# Antibody Fv mutations against an Arthrobacter ANTAR domain protein

Target, an ANTAR domain-containing protein from Arthrobacter (possibly a single domain of it): MRGSIMETYPFVDAGMWELKYQELLLRFEQERAKVGQLYEALASRDVIGQAKGVLMERHRLDADSAFQLLMLASSRTNLKLHEVARKLVTTGVLVAPEP

Starting antibody Fv: VH: DVQLQESGPSLVKPSQTLSLTCSVTGDSITDYHWSWIRKFPGNRLEYMGYVYVGYPPGYNPSLKSRISITRDTSKNQYYLDLNSVTTEDTATYYCANGSGIYWGQGTLVTVSA VL: DIVLTQSPATLSVTPGNSVSLSCRASQSISSYLHWYQQKSHESPRLLIKAASTRESGIPSRFSGSGSGTDFTLSINSVETEDFGMYFCQQWVSSYWTFGGGTKLEIK

A model of the two together, with the target as the first chain:
């Protein structure tokens, strides 16, 4: 036989409730920031993957070799890799330093 | 603005692992590939390898069996581990960004009994 | 393997005169050659990228030329701060290779 009235009700006074609320707000903001960072990382890797695909098809390269070409272009121009990739995808041109 | 600084022991015994840290300030290590280079006595430079976060590292074939380059994005640092060192690994070790524009000051590591 | 051969090994010059340093590649590397300066107790400093493009902040007395296999670094009117080691470097393969260097010293 269960005594439903005899089950304990947790007491949460106003101070404890406020601490729980602030803890949840902090965790929510932390998770929202993580989600934002993950979306930006995915976008960067996506455009690099697209650029690798372009180079793999254009030059009959495997994925590692295509990535090496992007890295070389990045190092030669001092541009970030995702910017090199984006320019290749949007313009069809792998960047090179100006003569 | 971008600065690199090597840190680690200056003396390592033969057969041990040489471990160095490159601390990067002024930019995130997730945006470029990052390199290790060493200079031997006699002024010969050797490219050791690179790391790019989220991708496999690339190593000089002459070192491939002994070298590991890793990173920790939360500390904005990347690392060199060179296993089974001999006196021939005595050199000044540099970290540098992928373009070769920014270099650390270099750290001399002597391998000696 | 791409081998970079620098000549001469040592070059003695009186300040104010001009010099040229040679770097020869064992196979064509197009224009993918960089020039570095390294003074005693300093880190390498990028001077010229892609054979002929001067890096920001590098004095105009430094210039680079060449393509394919033969490359030249020229220094017009050498100054006392220019003495030290000069290295060429390529990045055509999956890792860099460096030349053996040229020591520029006071005559």
């Amino acid at each position: 036989m269960r005594g439903s009235i005899m089950e304990t009700y947790p007491f949460v006074d106003a101070g404890m409730w406020e601490l729980k609320y602030q803890e949840l707000l902090l965790r929510f903001e932390q998770e929202r920031a993580k989600v934002g960072q993950l979306y930006e990382a995915l976008a960067s890797r996506d455009v690099i993957g697209q650029a690798k695909g372009v180079l793999m098809e254009r030059h009959r390269l495997d994925a590692d070799s295509a990535f090496q070409l992007l890295m070389l272009a990045s190092s030669r121009t001092n541009l970030k890799l995702h910017e090199v990739a984006r320019k290749l995808v949007t313009t069809g041109v792998l960047v090179a330093p100006e003569p | 603005d971008v600065q690199l600084q090597e840190s680690g022991p200056s003396l390592v015994k033969p057969s041990q692992t040489l471990s160095l840290t490159c601390s990067v300030t002024g930019d995130s290590i997730t945006d470029y590939h990052w390199s290790w280079i060493r200079k031997f006595p006699g002024n010969r430079l050797e490219y050791m390898g690179y790391v790019y976060v989220g991708y496999p590292p690339g190593y000089n074939p002459s070192l491939k069996s002994r070298i590991s380059i890793t990173r920790d994005t939360s500390k904005n640092q990347y690392y060199l581990d060179l296993n089974s060192v001999t006196t021939e690994d005595t050199a000044t070790y540099y970290c540098a960004n992928g373009s070769g524009i920014y270099w650390g000051q270099g750290t001399l590591v002597t391998v000696s009994a | 393997d791409i081998v970079l051969t620098q000549s001469p090994a040592t070059l003695s010059v009186t300040p104010g005169n001009s010099v040229s340093l040679s770097c020869r590649a064992s196979q064509s590397i197009s224009s993918y050659l960089h020039w570095y300066q390294q003074k005693s107790h300093e880190s390498p400093r990028l001077l010229i990228k892609a054979a002929s493009t001067r890096e920001s902040g590098i004095p105009s007395r430094f210039s680079g030329s060449g393509s394919g296999t033969d490359f030249t670094l020229s220094i017009n009117s050498v100054e006392t701060e220019d003495f030290g080691m000069y290295f060429c470097q390529q990045w055509v393969s999956s890792y860099w290779t460096f030349g053996g260097g040229t020591k520029l010293e006071i005559k």

The site comprises helical residues, including Phe67, Met71, Leu72, Ser75 and Arg76, the loop from Asn78 to Lys80, and the tail around Pro97. Initially, the heavy chain (HC) covers Phe67, Met71 and the loop, while the light chain (LC) meets Leu72, Arg76 and the tail. Numbering is sequential along each chain, and residues without an HC or LC label belong to the target.

All structures and binding changes here are computed predictions, not laboratory measurements. Each candidate is made from, and compared with, the best design so far, called the baseline.

## HC tyrosine 50 to arginine and tyrosine 55 to glycine

This pair of CDR-H2 mutations is predicted to weaken binding. In the baseline, HC Tyr50 rests against Met71 and HC Tyr55 against Phe67, but the candidate cannot be placed reliably on the target. Putting a charge beside methionine and removing a ring beside phenylalanine could each disrupt hydrophobic packing.

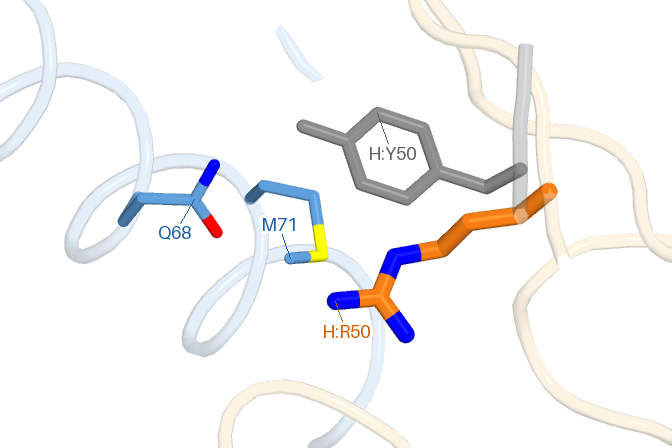
HC tyrosine 50 to arginine near Gln68 and Met71, with the old side chain gray, the new one orange and target residues blue. Only one of the repeated predictions is pictured each time, with dashes for its possible hydrogen bonds; the text counts only contacts that most of the models share.

## HC tyrosine 52 to isoleucine, glycine 54 to glutamate and tyrosine 55 to leucine

With these three CDR-H2 mutations, the candidate comes out behind in the prediction. The original tyrosines both contact Phe67, HC Tyr52 also reaches Leu81, and HC Gly54 grazes Arg45. Although glutamate could in principle pair with that arginine, no dependable binding mode emerges, and the responsible mutation is unknown.

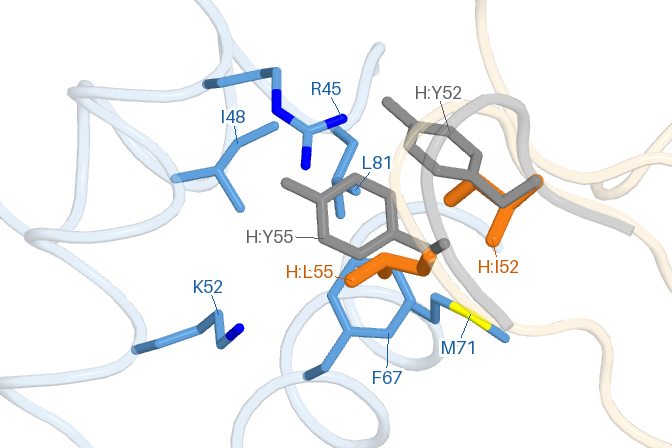
HC tyrosine 52 to isoleucine and tyrosine 55 to leucine, overlaid on the baseline pose near Arg45, Phe67, Met71 and Leu81.

## LC alanine 50 to isoleucine and valine 92 to isoleucine

These two enlargements leave predicted binding about the same. In CDR-L2, LC Ile50 keeps the alanine's contact with Pro97 and adds Arg76. In CDR-L3, LC Ile92 only brushes Leu72 and Arg76, as the valine does. The added contact brings no evident benefit, and neither mutation is kept.

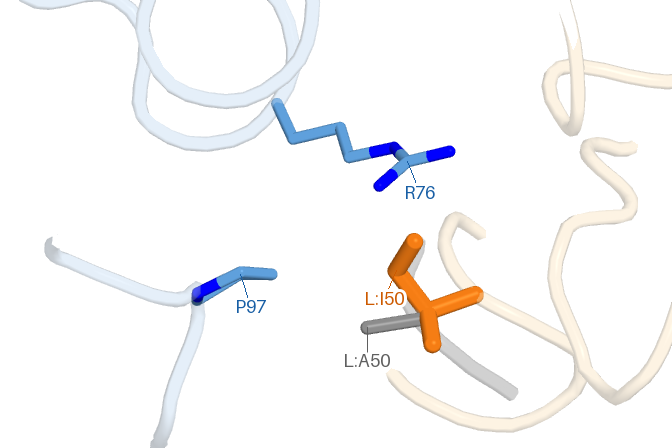
LC alanine 50 to isoleucine beside Arg76 and Pro97.

## LC serine 94 to valine

Valine at this CDR-L3 position is predicted to strengthen binding. The serine scarcely reaches Gln68, whereas LC Val94 packs against both Gln68 and Met71. Covering the methionine with a small nonpolar group is the likely benefit, even though HC Ser99 and HC Ile101 lose their contacts with Asn78. This candidate becomes the baseline.

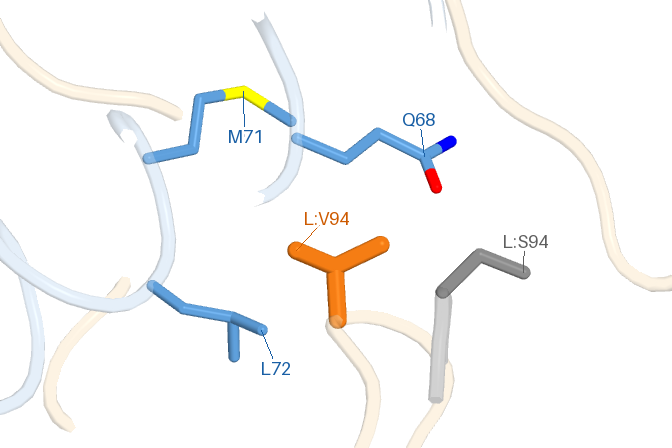
LC serine 94 to valine beside Gln68, Met71 and Leu72.

## HC tyrosine 50 to isoleucine, LC serine 93 to aspartate and LC valine 94 to proline

The predicted effect of this combination is strongly negative. HC Tyr50 and LC Val94 both cover Met71 in the baseline, with LC Ser93 at the fringe of Leu72, and the candidate's position on the target is unresolved. Altering both methionine contacts may be costly, as may constraining CDR-L3 with proline or adding a charge near leucine.

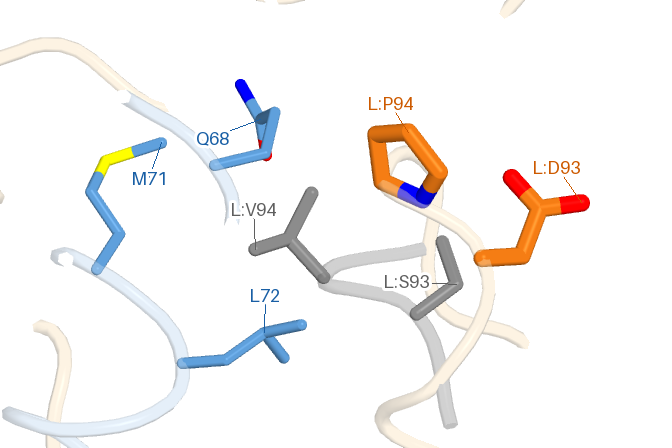
LC serine 93 to aspartate and valine 94 to proline near Gln68, Met71 and Leu72.

## HC tyrosine 32 to tryptophan and LC valine 94 to serine

This candidate is a poorer predicted binder. In CDR-H1, HC Trp32 adds Asn78 to the tyrosine's contacts with Leu79 and Lys80. HC Asp27 also gains a salt bridge to Lys80, and HC His33 a hydrogen bond to Ser75. However, LC Ser94 retains only Gln68 and lets go of Met71. That loss fits the earlier benefit of valine, though the tryptophan's own effect is not isolated.

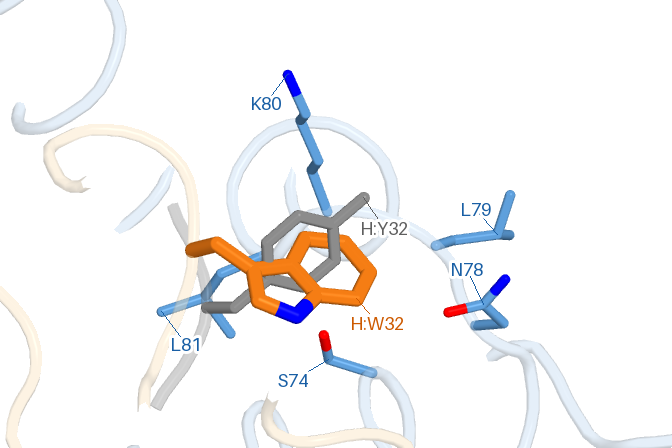
HC tyrosine 32 to tryptophan near Asn78, Leu79 and Lys80.

## LC serine 31 to aspartate

Aspartate here leaves the prediction essentially unchanged. Neither side chain at this CDR-L1 position touches the target consistently, so the charge has no apparent partner. The serine stays.

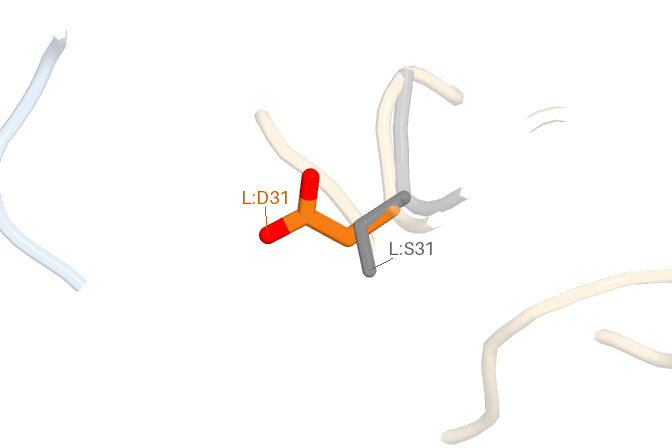
LC serine 31 to aspartate, with no target residue close enough to draw.

## HC tyrosine 55 to aspartate

This single CDR-H2 mutation is expected to give a weaker binder. HC Tyr55 lies against Arg45 and Phe67. The aspartate still touches Phe67 and forms a salt bridge with Lys52, but loses Arg45. The ion pair probably cannot replace a broad ring, and a carboxylate is a poor neighbor for phenylalanine.

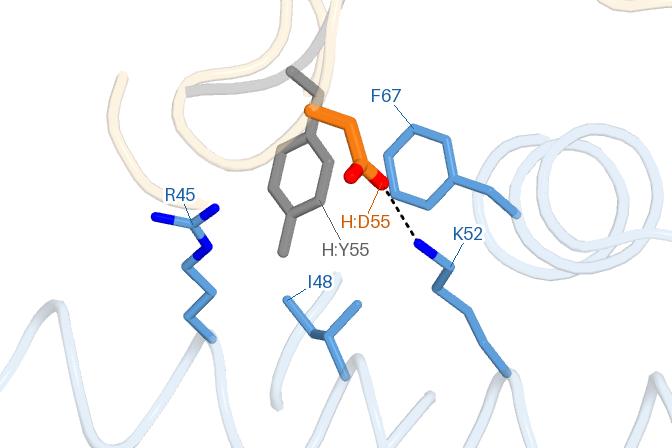
HC tyrosine 55 to aspartate among Arg45, Ile48, Lys52 and Phe67.

## HC aspartate 31 to glutamate and histidine 33 to lysine

These CDR-H1 mutations come out far behind in the prediction. Beforehand, HC Asp31 contacts Lys80 and HC His33 contacts Met71; afterward, the complex is too uncertain to interpret. Glutamate preserves the charge, so trading a ring for a flexible cation beside Met71 is the more plausible, though unproven, cause.

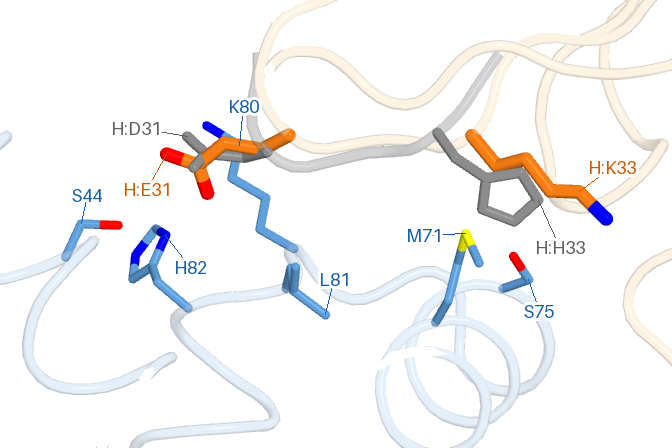
HC aspartate 31 to glutamate and histidine 33 to lysine near Met71, Ser75, Lys80 and His82.

## HC tyrosine 52 to tryptophan and LC valine 94 to tryptophan

The two tryptophans are predicted to weaken binding greatly. HC Tyr52 sits against Phe67, Met71 and Leu81, and LC Val94 against Gln68 and Met71. The candidate finds no convincing fit, suggesting that at least one position lacks room for so large a ring.

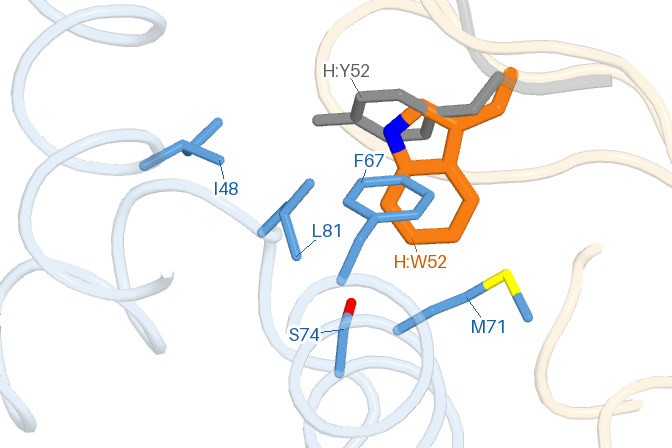
HC tyrosine 52 to tryptophan near Phe67, Met71 and Leu81.

## HC tyrosine 32 to phenylalanine and tyrosine 52 to leucine

Replacing these two tyrosines gives a better predicted binder. HC Phe32 keeps Leu79 and exchanges Lys80 for Ser74, Ser75 and Asn78. HC Leu52 retains Phe67, Met71 and Leu81 with a smaller, wholly nonpolar side chain.

Nearby, HC Asp27 forms a salt bridge with Lys80, and HC Asp31 gains packing against Leu81 and a hydrogen bond to the His82 backbone. LC Val94 loses Gln68. The slimmer side chains may let CDR-H1 settle closer, but their contributions cannot be separated. Both enter the baseline.

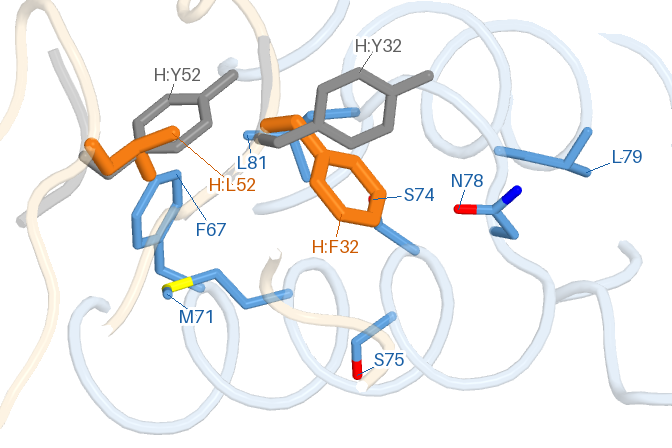
HC tyrosine 32 to phenylalanine and tyrosine 52 to leucine near Phe67, Met71, Ser75, Leu79 and Leu81.

## HC tyrosine 50 to glycine and tyrosine 55 to arginine

The predicted effect of this CDR-H2 pair is negative. HC Gly50 gives up Met71. HC Arg55 keeps Phe67 and forms a salt bridge with Asp64, but loses Arg45. Elsewhere, HC Thr30 and HC Asn97 gain hydrogen bonds to Lys80 and Asn78 respectively, while HC Asp31 loses contacts with Leu81 and His82. New polar interactions again appear not to compensate for lost aromatic packing.

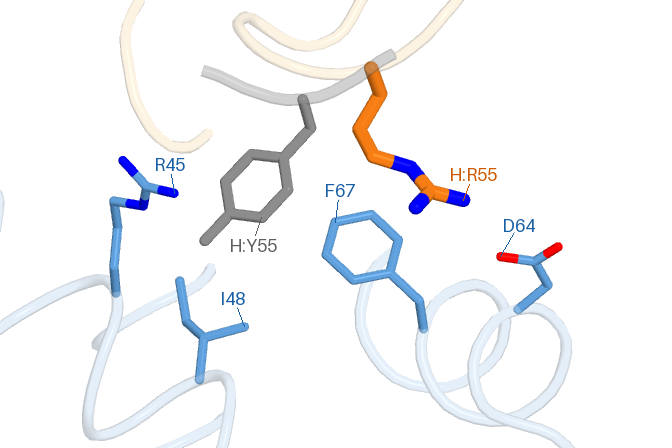
HC tyrosine 55 to arginine among Arg45, Ile48, Asp64 and Phe67.

## LC serine 93 to threonine

Threonine makes no appreciable difference to predicted binding. Both side chains at this CDR-L3 position only skim Leu72, so the extra methyl group apparently buries little surface. The mutation is not kept.

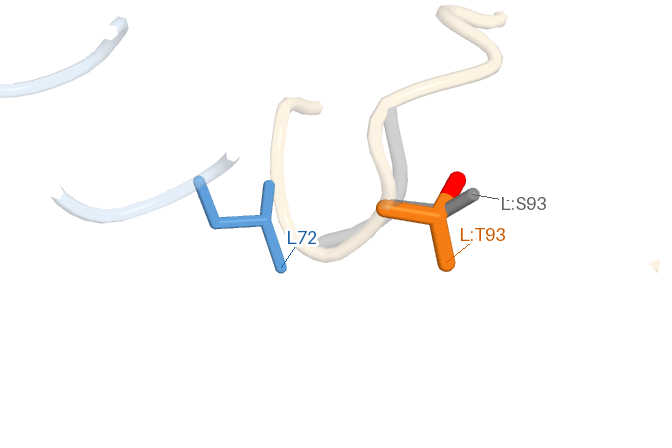
LC serine 93 to threonine beside Leu72.

## LC serine 31 to aspartate on the current baseline

In this background, the predicted effect is again neutral. The CDR-L1 position still makes no lasting contact with the target, and the baseline keeps its serine.

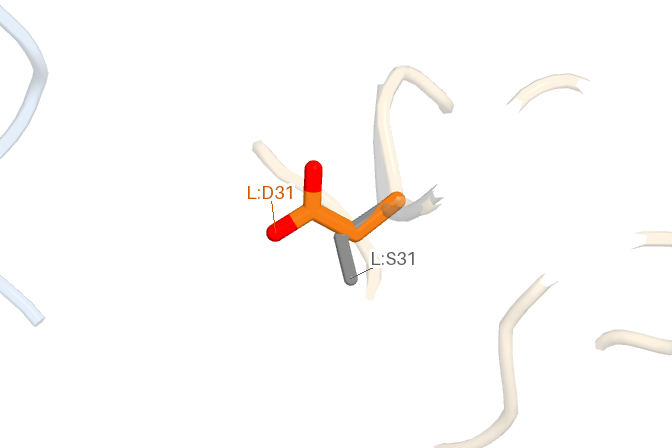
LC serine 31 to aspartate, with no target residue within drawing range.

## HC aspartate 31 to tyrosine, LC threonine 53 to methionine and LC tryptophan 91 to glutamate

Together, these mutations come out ahead in the prediction. HC Tyr31 gives up the aspartate's hydrogen bonds to His82 and its packing against Leu81, but reaches Ser44. It still contacts Lys80 and His82 and keeps a backbone-to-backbone hydrogen bond with Leu81. Next to it, HC Phe32 picks up Lys80.

In CDR-L2, the threonine hardly meets Glu98 and Pro99, whereas the longer LC Met53 lies against Pro97 and Glu98. In CDR-L3, LC Glu91 trades the tryptophan's packing against Arg76 for contact with Leu72 and a hydrogen bond to Ser75, while its backbone still bonds to Arg76. Wider coverage and a well-placed polar group may both help, but no mutation can be credited alone. All three are carried forward.

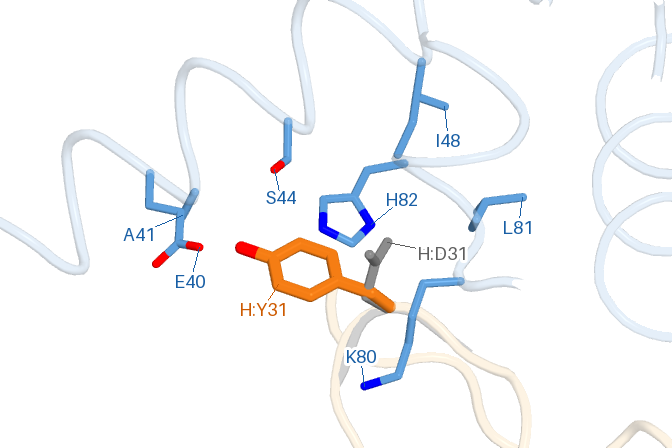
HC aspartate 31 to tyrosine near Ser44, Lys80, Leu81 and His82.

## HC leucine 52 to isoleucine, tyrosine 55 to isoleucine and serine 99 to glutamate

This candidate is expected to be a much weaker binder. In the baseline, HC Leu52 contacts Phe67, Met71 and Leu81, HC Tyr55 spans Arg45, Ile48 and Phe67, and HC Ser99 in CDR-H3 touches Ser75 and hydrogen-bonds to Asn78. The mutated Fv has no well-defined placement. Altered branching, the missing ring or a long charged side chain in the serine's place could each be responsible.

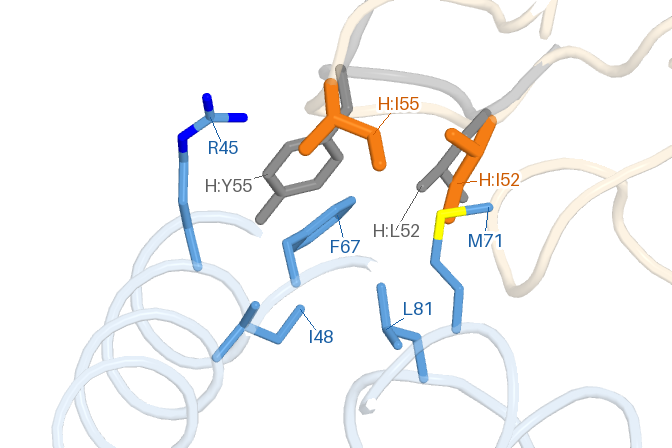
HC leucine 52 to isoleucine and tyrosine 55 to isoleucine, overlaid on the baseline pose near Arg45, Ile48, Phe67, Met71 and Leu81.

## The resulting design

The best design carries HC Tyr31, HC Phe32, HC Leu52, LC Met53, LC Glu91 and LC Val94. Its interface is modelled with confidence, and it is predicted to bind far more strongly than the starting Fv.

Final sequence: VH: DVQLQESGPSLVKPSQTLSLTCSVTGDSITYFHWSWIRKFPGNRLEYMGYVLVGYPPGYNPSLKSRISITRDTSKNQYYLDLNSVTTEDTATYYCANGSGIYWGQGTLVTVSA VL: DIVLTQSPATLSVTPGNSVSLSCRASQSISSYLHWYQQKSHESPRLLIKAASMRESGIPSRFSGSGSGTDFTLSINSVETEDFGMYFCQQEVSVYWTFGGGTKLEIK

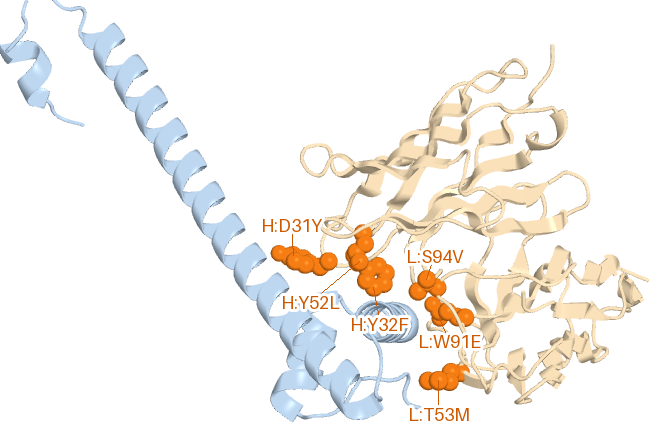
The final complex, with the target pale blue, the Fv pale orange and side chains that differ from the start shown as orange spheres.

## What the predictions favor

The predictions favor close hydrophobic coverage of Phe67, Met71 and Leu81. HC Leu52 touches all three, while the rings of HC His33 and HC Tyr50 and the compact LC Val94 surround Met71. HC Tyr55 extends the coverage to Arg45 and Ile48. Single mutations support valine over serine at LC 94 and tyrosine over aspartate at HC 55; the other preferences rest on combinations.

Around the Asn78 to Lys80 loop, the favored design places aromatic rings at HC 31 and 32, an acid at HC 27 to pair with Lys80, and a small hydrogen-bonding serine at HC 99 for Asn78. LC Glu91 supplies a polar partner for Ser75, and LC Met53 a long nonpolar side chain for the tail at Pro97.

The predictions argue against replacing HC Tyr50 or HC Tyr55, even when a salt bridge results, since every candidate that does so falls behind. They also disfavor the combinations that put tryptophan at HC 52 and LC 94, isoleucine at HC 52, proline at LC 94, lysine at HC 33 or glutamate at HC 99. The mutations tried at LC 31, 50, 92 and 93 offer no predicted gain.